The target is the flagellar protein FliT.

Target sequence: MSRLSTLIAEARSGLSIQERIPDERWVAIASQCEAAEIAEIERRIMCLRAELEMVEEWDGDTIDDINIAISHFSQLLNIATRGP

Starting nanobody, numbered sequentially like the target: QVQLQESGGGLVQAGDSLRLSCAASGRTFLIGTMGWFRQAPGKEREFVAGIRWSDGKTHYADFVKGRFTISRDNVKNTVYLQMNSLKPEDTAVYYCAAAIYFFTVRSPPLIDYWGQGTQVTVSS

Folding the sequences together gives this model.
Amino acid sequence: MSRLSTLIAEARSGLSIQERIPDERWVAIASQCEAAEIAEIERRIMCLRAELEMVEEWDGDTIDDINIAISHFSQLLNIATRGP
Amino acid sequence: QVQLQESGGGLVQAGDSLRLSCAASGRTFLIGTMGWFRQAPGKEREFVAGIRWSDGKTHYADFVKGRFTISRDNVKNTVYLQMNSLKPEDTAVYYCAAAIYFFTVRSPPLIDYWGQGTQVTVSS
């Protein structure tokens, strides 16, 4: 399990399975990201985009879920590389 | 932390069936999807089947062709892979996998938790 996955898991503490991680917790994750976590975020975005291309167009729920994940990692990357 | 423990692997003959199990323990509320990957010697780890935890929706790799079925037990936080009509090319280490996102994950870099793997060997 990667350090990035650990940070995200800790940020979900106290949330139900369907609750979104609040923006303030994403900022806290970003402040703890180092070069290795940033590289992993970039890899995850690339992999998510590739998976999105493979999803059947009729499977809108899966498309939405992947786009939400891309959005979260993109926000995290912006904060971690440029600051708030 | 989440721990994943596979069981049910073994040596079987072509045409046989085998059922793999994967029990999740620890902070299992973090899991949004679970599934199975496999890795044959000299090959990359590849997606086999996945199940979305919230609603039980399943996805399969094309090579499965209806031979394998993924299922779950929400009370035990366990997933199963029923493998029927096994072929020698199904020989691999089978890995249980879990991710925090609520969609079936097909790419190994997107997986958050891996089991240690269980060997499946299919002789002709």

All structures here are predictions, and computation rather than experiment decides whether a mutation strengthens, weakens or maintains binding.

## Candidate 1: position 102

The binder changes from F to L at position 102 in CDR3, where the ring touches target I17. The mutation is computed to be neutral, so the starting design remains the template. Leucine also reaches I17, suggesting that this contact needs no aromatic ring.

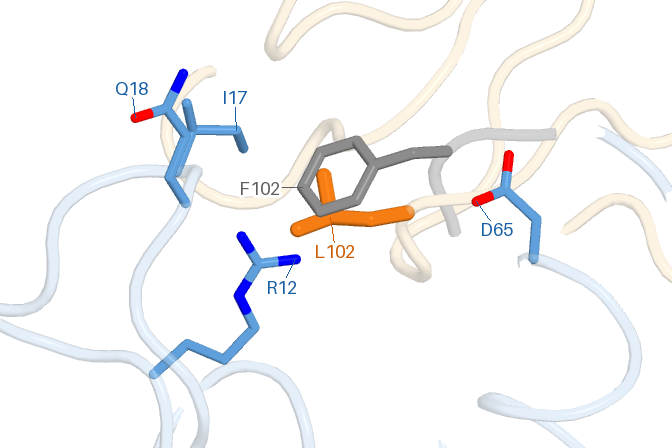
F to L at position 102 near target R12, I17 and D65, with the old side chain gray, the new one orange and the target blue. Throughout, dashed lines are the polar contacts of just the one model drawn; some don't hold up in repeat predictions, and the text doesn't count them.

## Candidate 2: positions 52 and 103

This candidate combines R to Y at position 52 in CDR2 with F to D at position 103 in CDR3. Binder R52 forms a salt bridge with target D65, while F103 lies against target L48, D65, I66 and A69. The pair is inferior by the score and is dropped. No reliable binding mode emerges. Removing a positive charge and adding a negative one near D65 could both hurt, but their effects are not separated here.

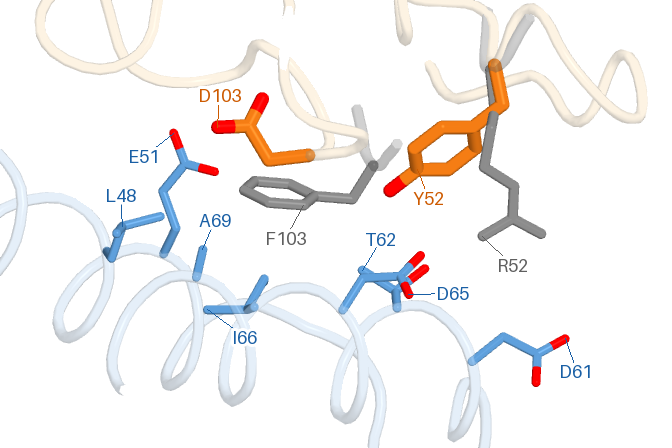
R to Y at position 52 and F to D at position 103, overlaid on the earlier pose near target L48, D65 and A69.

## Candidate 3: positions 105 and 110

CDR3 receives V to T at position 105 and L to V at position 110. Binder V105 only grazes target E51, whereas L110 nestles among target R44, C47, L48 and E51. The combination is computed to be unfavorable, and the template stays. The complex cannot be modelled with confidence. A shorter side chain may underfill the site at 110, although the threonine could also contribute.

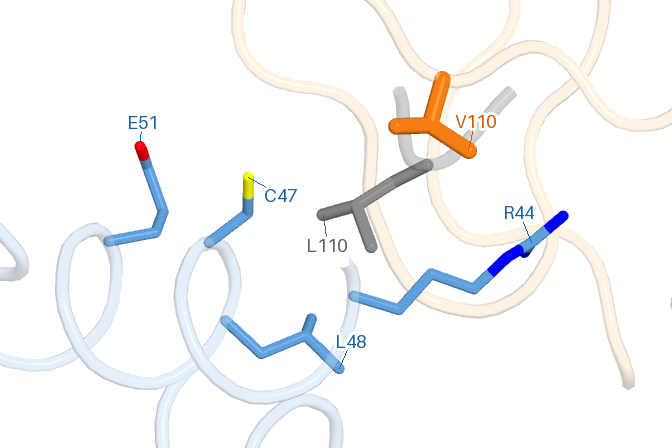
L to V at position 110, with target R44, C47, L48 and E51.

## Candidate 4: position 103

Here F to D at position 103 appears alone, replacing the ring that meets target L48, D65, I66 and A69. The candidate is inferior by the score and is set aside. Its placement on the target is uncertain. Aspartate probably suffers from putting a negative charge beside target D65 and its nonpolar neighbors.

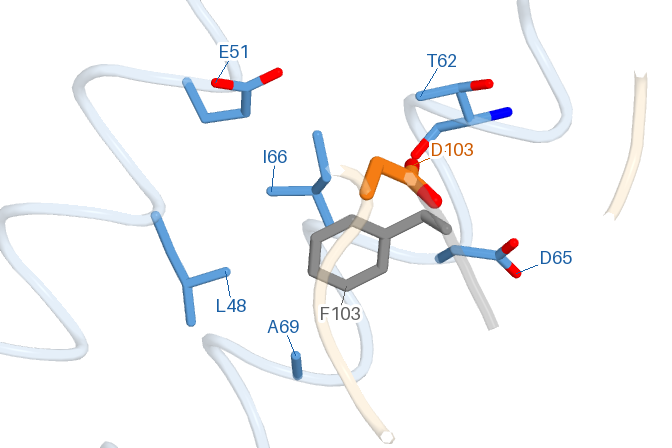
F to D at position 103, with target L48, D65, I66 and A69.

## Candidate 5: position 107

The mutation is S to E at position 107 in CDR3, whose backbone and side chain both hydrogen-bond to target E51. The score is essentially unchanged, as is the template. Glutamate keeps the backbone bond and reaches target C47, A50 and M54. Repulsion from E51 and the loss of CDR2 bonds to target D59 and D65 may cancel that gain.

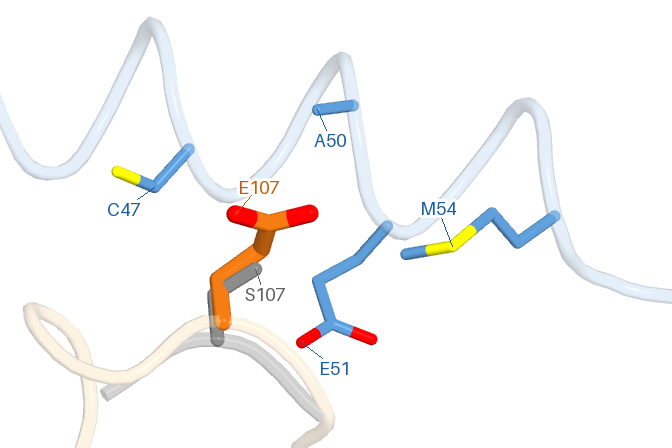
S to E at position 107, with target C47, A50, E51 and M54.

## Candidate 6: position 102

With F to Y at position 102, the ring touching target I17 acquires a hydroxyl. This is computed to be neutral and is not retained. Tyrosine contacts and hydrogen-bonds to target R12 instead, while binder H59 loses its bond to target D59. The exchange appears roughly even.

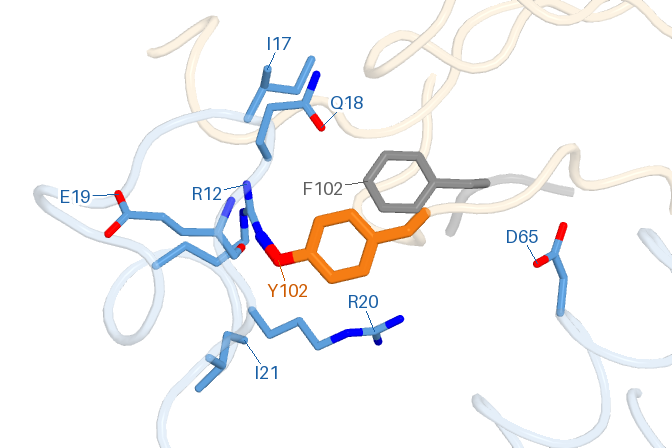
F to Y at position 102, with target residues including R12 and I17.

## Candidate 7: position 103

Next, F to L at position 103 replaces the aromatic group beside target L48, D65, I66 and A69. Candidate and template score about equally, so the template stands. Leucine retains only D65 and I66, suggesting that the ring's longer reach adds little.

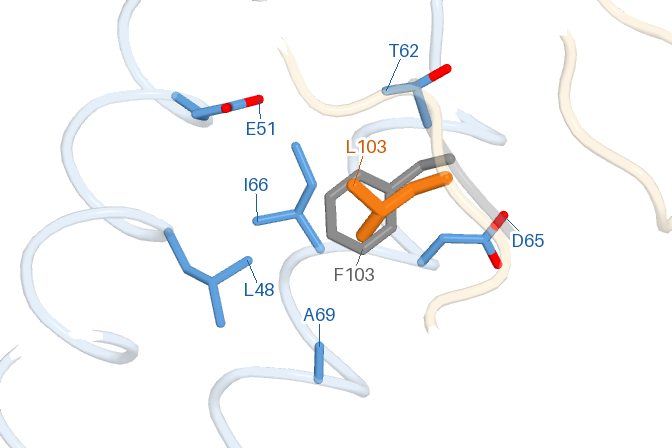
F to L at position 103, with target L48, D65, I66 and A69.

## Candidate 8: position 32

In CDR1, G to L at position 32 adds a side chain where the binder has no consistent target contact. The mutation is computed to be favorable, and this candidate becomes the template. Leucine rests against target R12 and I17, probably filling unused space. Binder I100 also gains contact with target A9 and a backbone hydrogen bond to R12, and binder Y101 reaches target I21. These gains seem to outweigh reduced contact at binder H59 and F103.

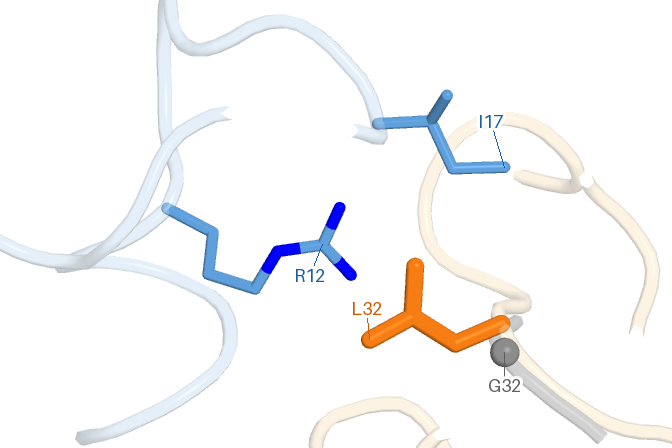
G to L at position 32, with target R12 and I17.

## Candidate 9: positions 103 and 109

CDR3 takes F to H at position 103 and P to E at position 109. In the current template, F103 touches target D65 and P109 touches target C47. Together they are superior by the score, and both are carried forward. The contacts persist, and E109 adds a salt bridge to target R43. That charge pairing may help, as may a polar ring beside D65, but neither mutation can be credited alone.

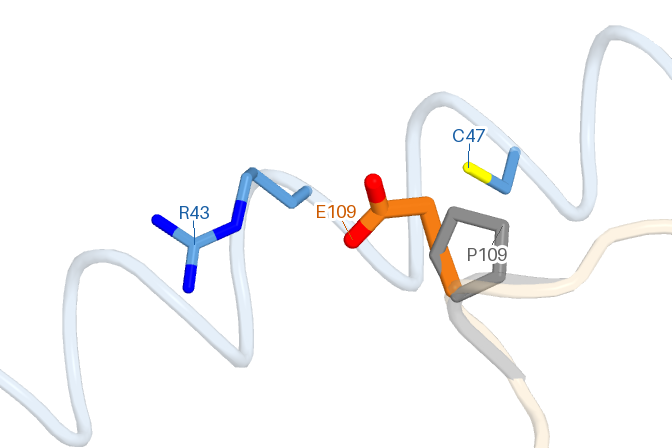
P to E at position 109, with target R43 and C47.

## Candidate 10: position 102

The mutation F to L at position 102 returns in a different setting, since the ring now sits against target R44, L48, A69 and F73. This time it is computed to be favorable and joins the template. Leucine contacts L48 and A69, and binder Y101 gains target I8. The smaller side chain may let its neighbor settle more closely. A substitution that was neutral earlier can matter once its surroundings change.

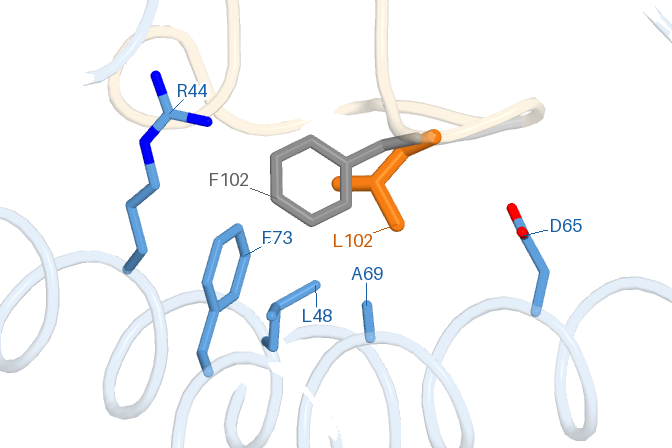
F to L at position 102, with target R44, L48, A69 and F73.

## Candidate 11: position 100

In CDR3, I to L at position 100 reshapes a residue that touches target I8 and A9 and hydrogen-bonds to R12 through its backbone. By the score the candidate is inferior, so isoleucine stays. Leucine keeps A9 and the bond but loses I8. Despite new CDR1 contacts, isoleucine's branching seems to fit this helix better.

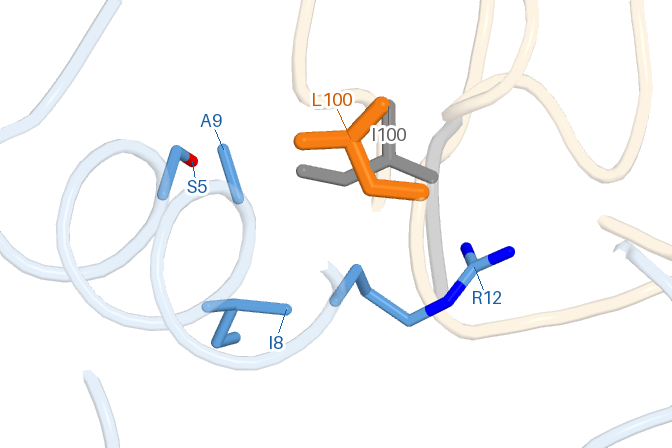
I to L at position 100, with target S5, I8, A9 and R12.

## Candidate 12: position 101

The neighboring mutation is Y to W at position 101. Tyrosine lies among target I8, I21, W26, A69, H72 and F73 and hydrogen-bonds to H72. The replacement is computed to be unfavorable and is discarded. Tryptophan reaches R44 and L48 but gives up I21, W26 and H72. Its larger ring apparently cannot reproduce tyrosine's fit or hydrogen bond.

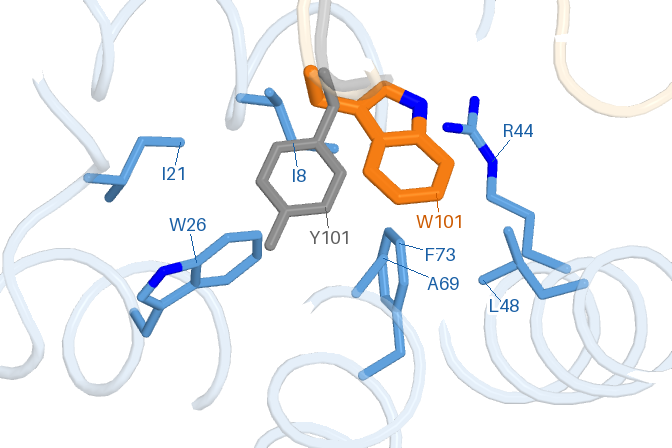
Y to W at position 101, with target I8, I21, W26, R44, L48, A69 and F73.

## Candidate 13: position 105

With V to F at position 105, a residue that only brushes target E51 becomes bulkier. The result is inferior by the score, leaving valine in place. Phenylalanine remains just as peripheral, and the contacts do not explain the decline.

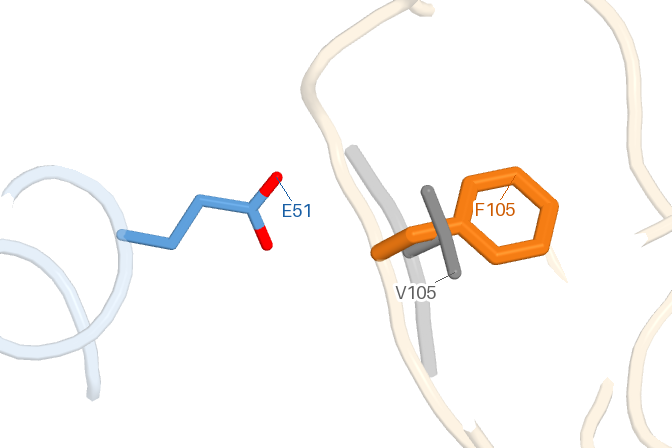
V to F at position 105, with target E51.

## Candidate 14: positions 30 and 100

This candidate pairs L to S at position 30 in CDR1 with I to L at position 100. Both original residues touch target A9 and make backbone bonds to R12, and I100 also meets I8. The pair is computed to be strongly unfavorable and is rejected. S30 touches only R12 and L100 only A9, with both bonds gone. Binder L32 also loses R12, and Y101 loses I8. Since the mutation at 100 costs less alone, serine probably compounds the loss of nonpolar packing.

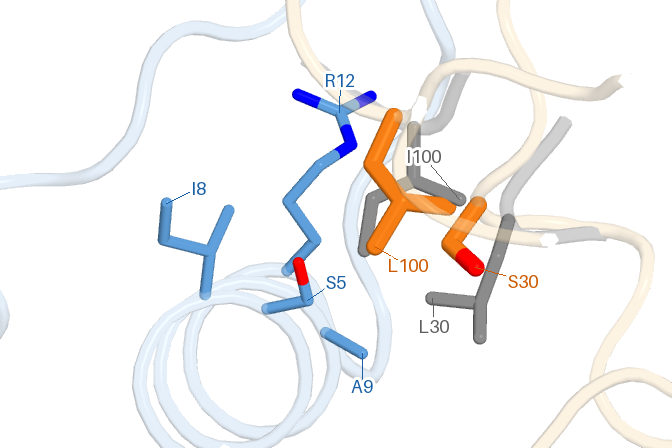
L to S at position 30 and I to L at position 100, with target I8, A9 and R12.

## Candidate 15: positions 105 and 106

The CDR3 mutations are V to P at position 105 and R to N at position 106. Valine skims target E51, to which R106 makes a backbone hydrogen bond. This candidate is inferior by the score, and neither mutation is kept. Proline stays marginal and asparagine preserves the bond, but binder S107 loses packing against E51 and L32 loses target R12. Altered loop geometry or the loss of positive charge near E51 could be responsible.

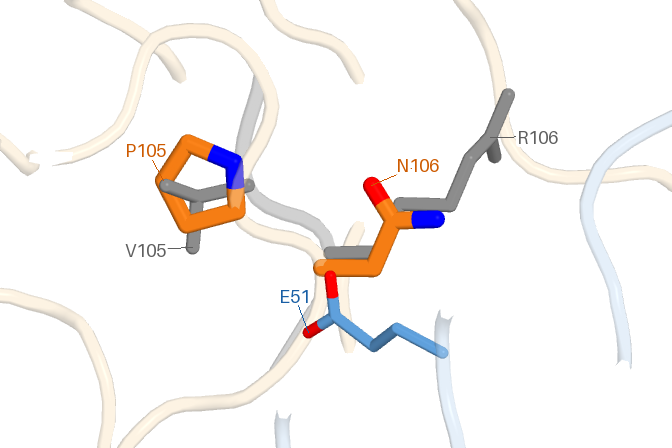
V to P at position 105 and R to N at position 106, with target E51.

## Candidate 16: position 101

Here Y to T at position 101 removes the ring that spans target I8, I21, W26, A69, H72 and F73. The mutation is computed to be unfavorable, and the template holds. Threonine reaches only I8 and F73 and makes no bond to H72. Together with the tryptophan result, this suggests a pocket matched to tyrosine's shape and hydroxyl.

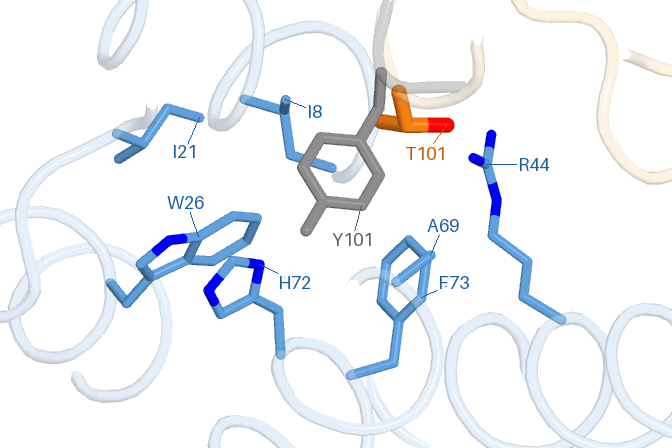
Y to T at position 101, with target I8, I21, W26, A69, H72 and F73.

## Candidate 17: positions 31 and 103

This candidate joins I to Y at position 31 in CDR1 with H to N at position 103. Binder I31 has slight contact with target I17, while H103 hydrogen-bonds to target D65 through both backbone and side chain. The combination is far inferior by the score and is dropped. Tyrosine remains peripheral, and asparagine keeps only the side-chain bond. Binder R52 gains a salt bridge to D65, but L32 and I100 lose their hold on target R12. The interface may be disturbed at both sites, though neither mutation is isolated.

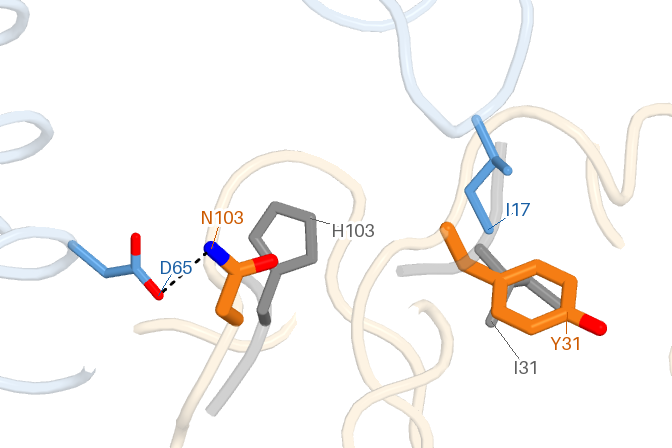
I to Y at position 31 and H to N at position 103, with target I17 and D65.

## What the target favors

The best design is candidate 10, carrying L32, L102, H103 and E109. It is far superior to the starting nanobody by the score, with a moderately confident predicted interface.

Final sequence: QVQLQESGGGLVQAGDSLRLSCAASGRTFLILTMGWFRQAPGKEREFVAGIRWSDGKTHYADFVKGRFTISRDNVKNTVYLQMNSLKPEDTAVYYCAAAIYLHTVRSPELIDYWGQGTQVTVSS

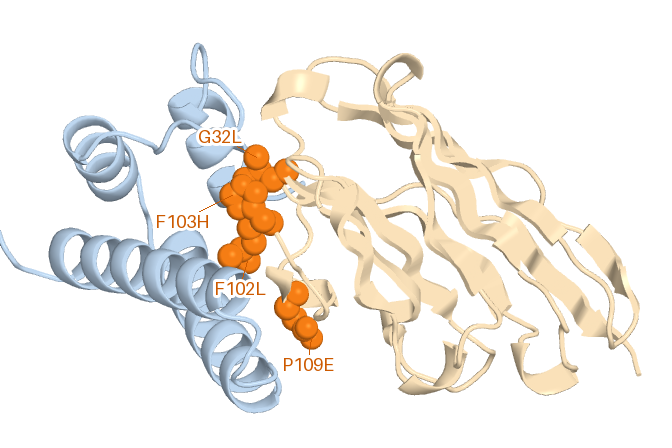
The final complex, with the target pale blue, the binder pale orange and side chains that differ from the start shown as orange spheres.

The predictions favor closely fitted nonpolar side chains over target I8, A9, R12 and I17, supplied by binder L30, L32 and I100. They favor tyrosine at 101 for the pocket bounded by target I21, W26, H72 and F73, and leucine at 102 against target L48 and A69. Binder L110 covers target R44, C47 and L48.

Polar contacts surround this core. Binder H103 bonds to target D65, the backbone at 106 and 107 to target E51, and D112 to target S5 and R44, while binder R52 and K57 pair with target D61. Histidine at 103 and glutamate at 109 are supported only as a pair, and the salt bridge to target R43 is absent from the final model.

The predictions argue against aspartate at 103, leucine at 100, tryptophan or threonine at 101, and phenylalanine at 105. Shrinking L30 or L110 also looks risky, though that evidence comes only from paired mutations.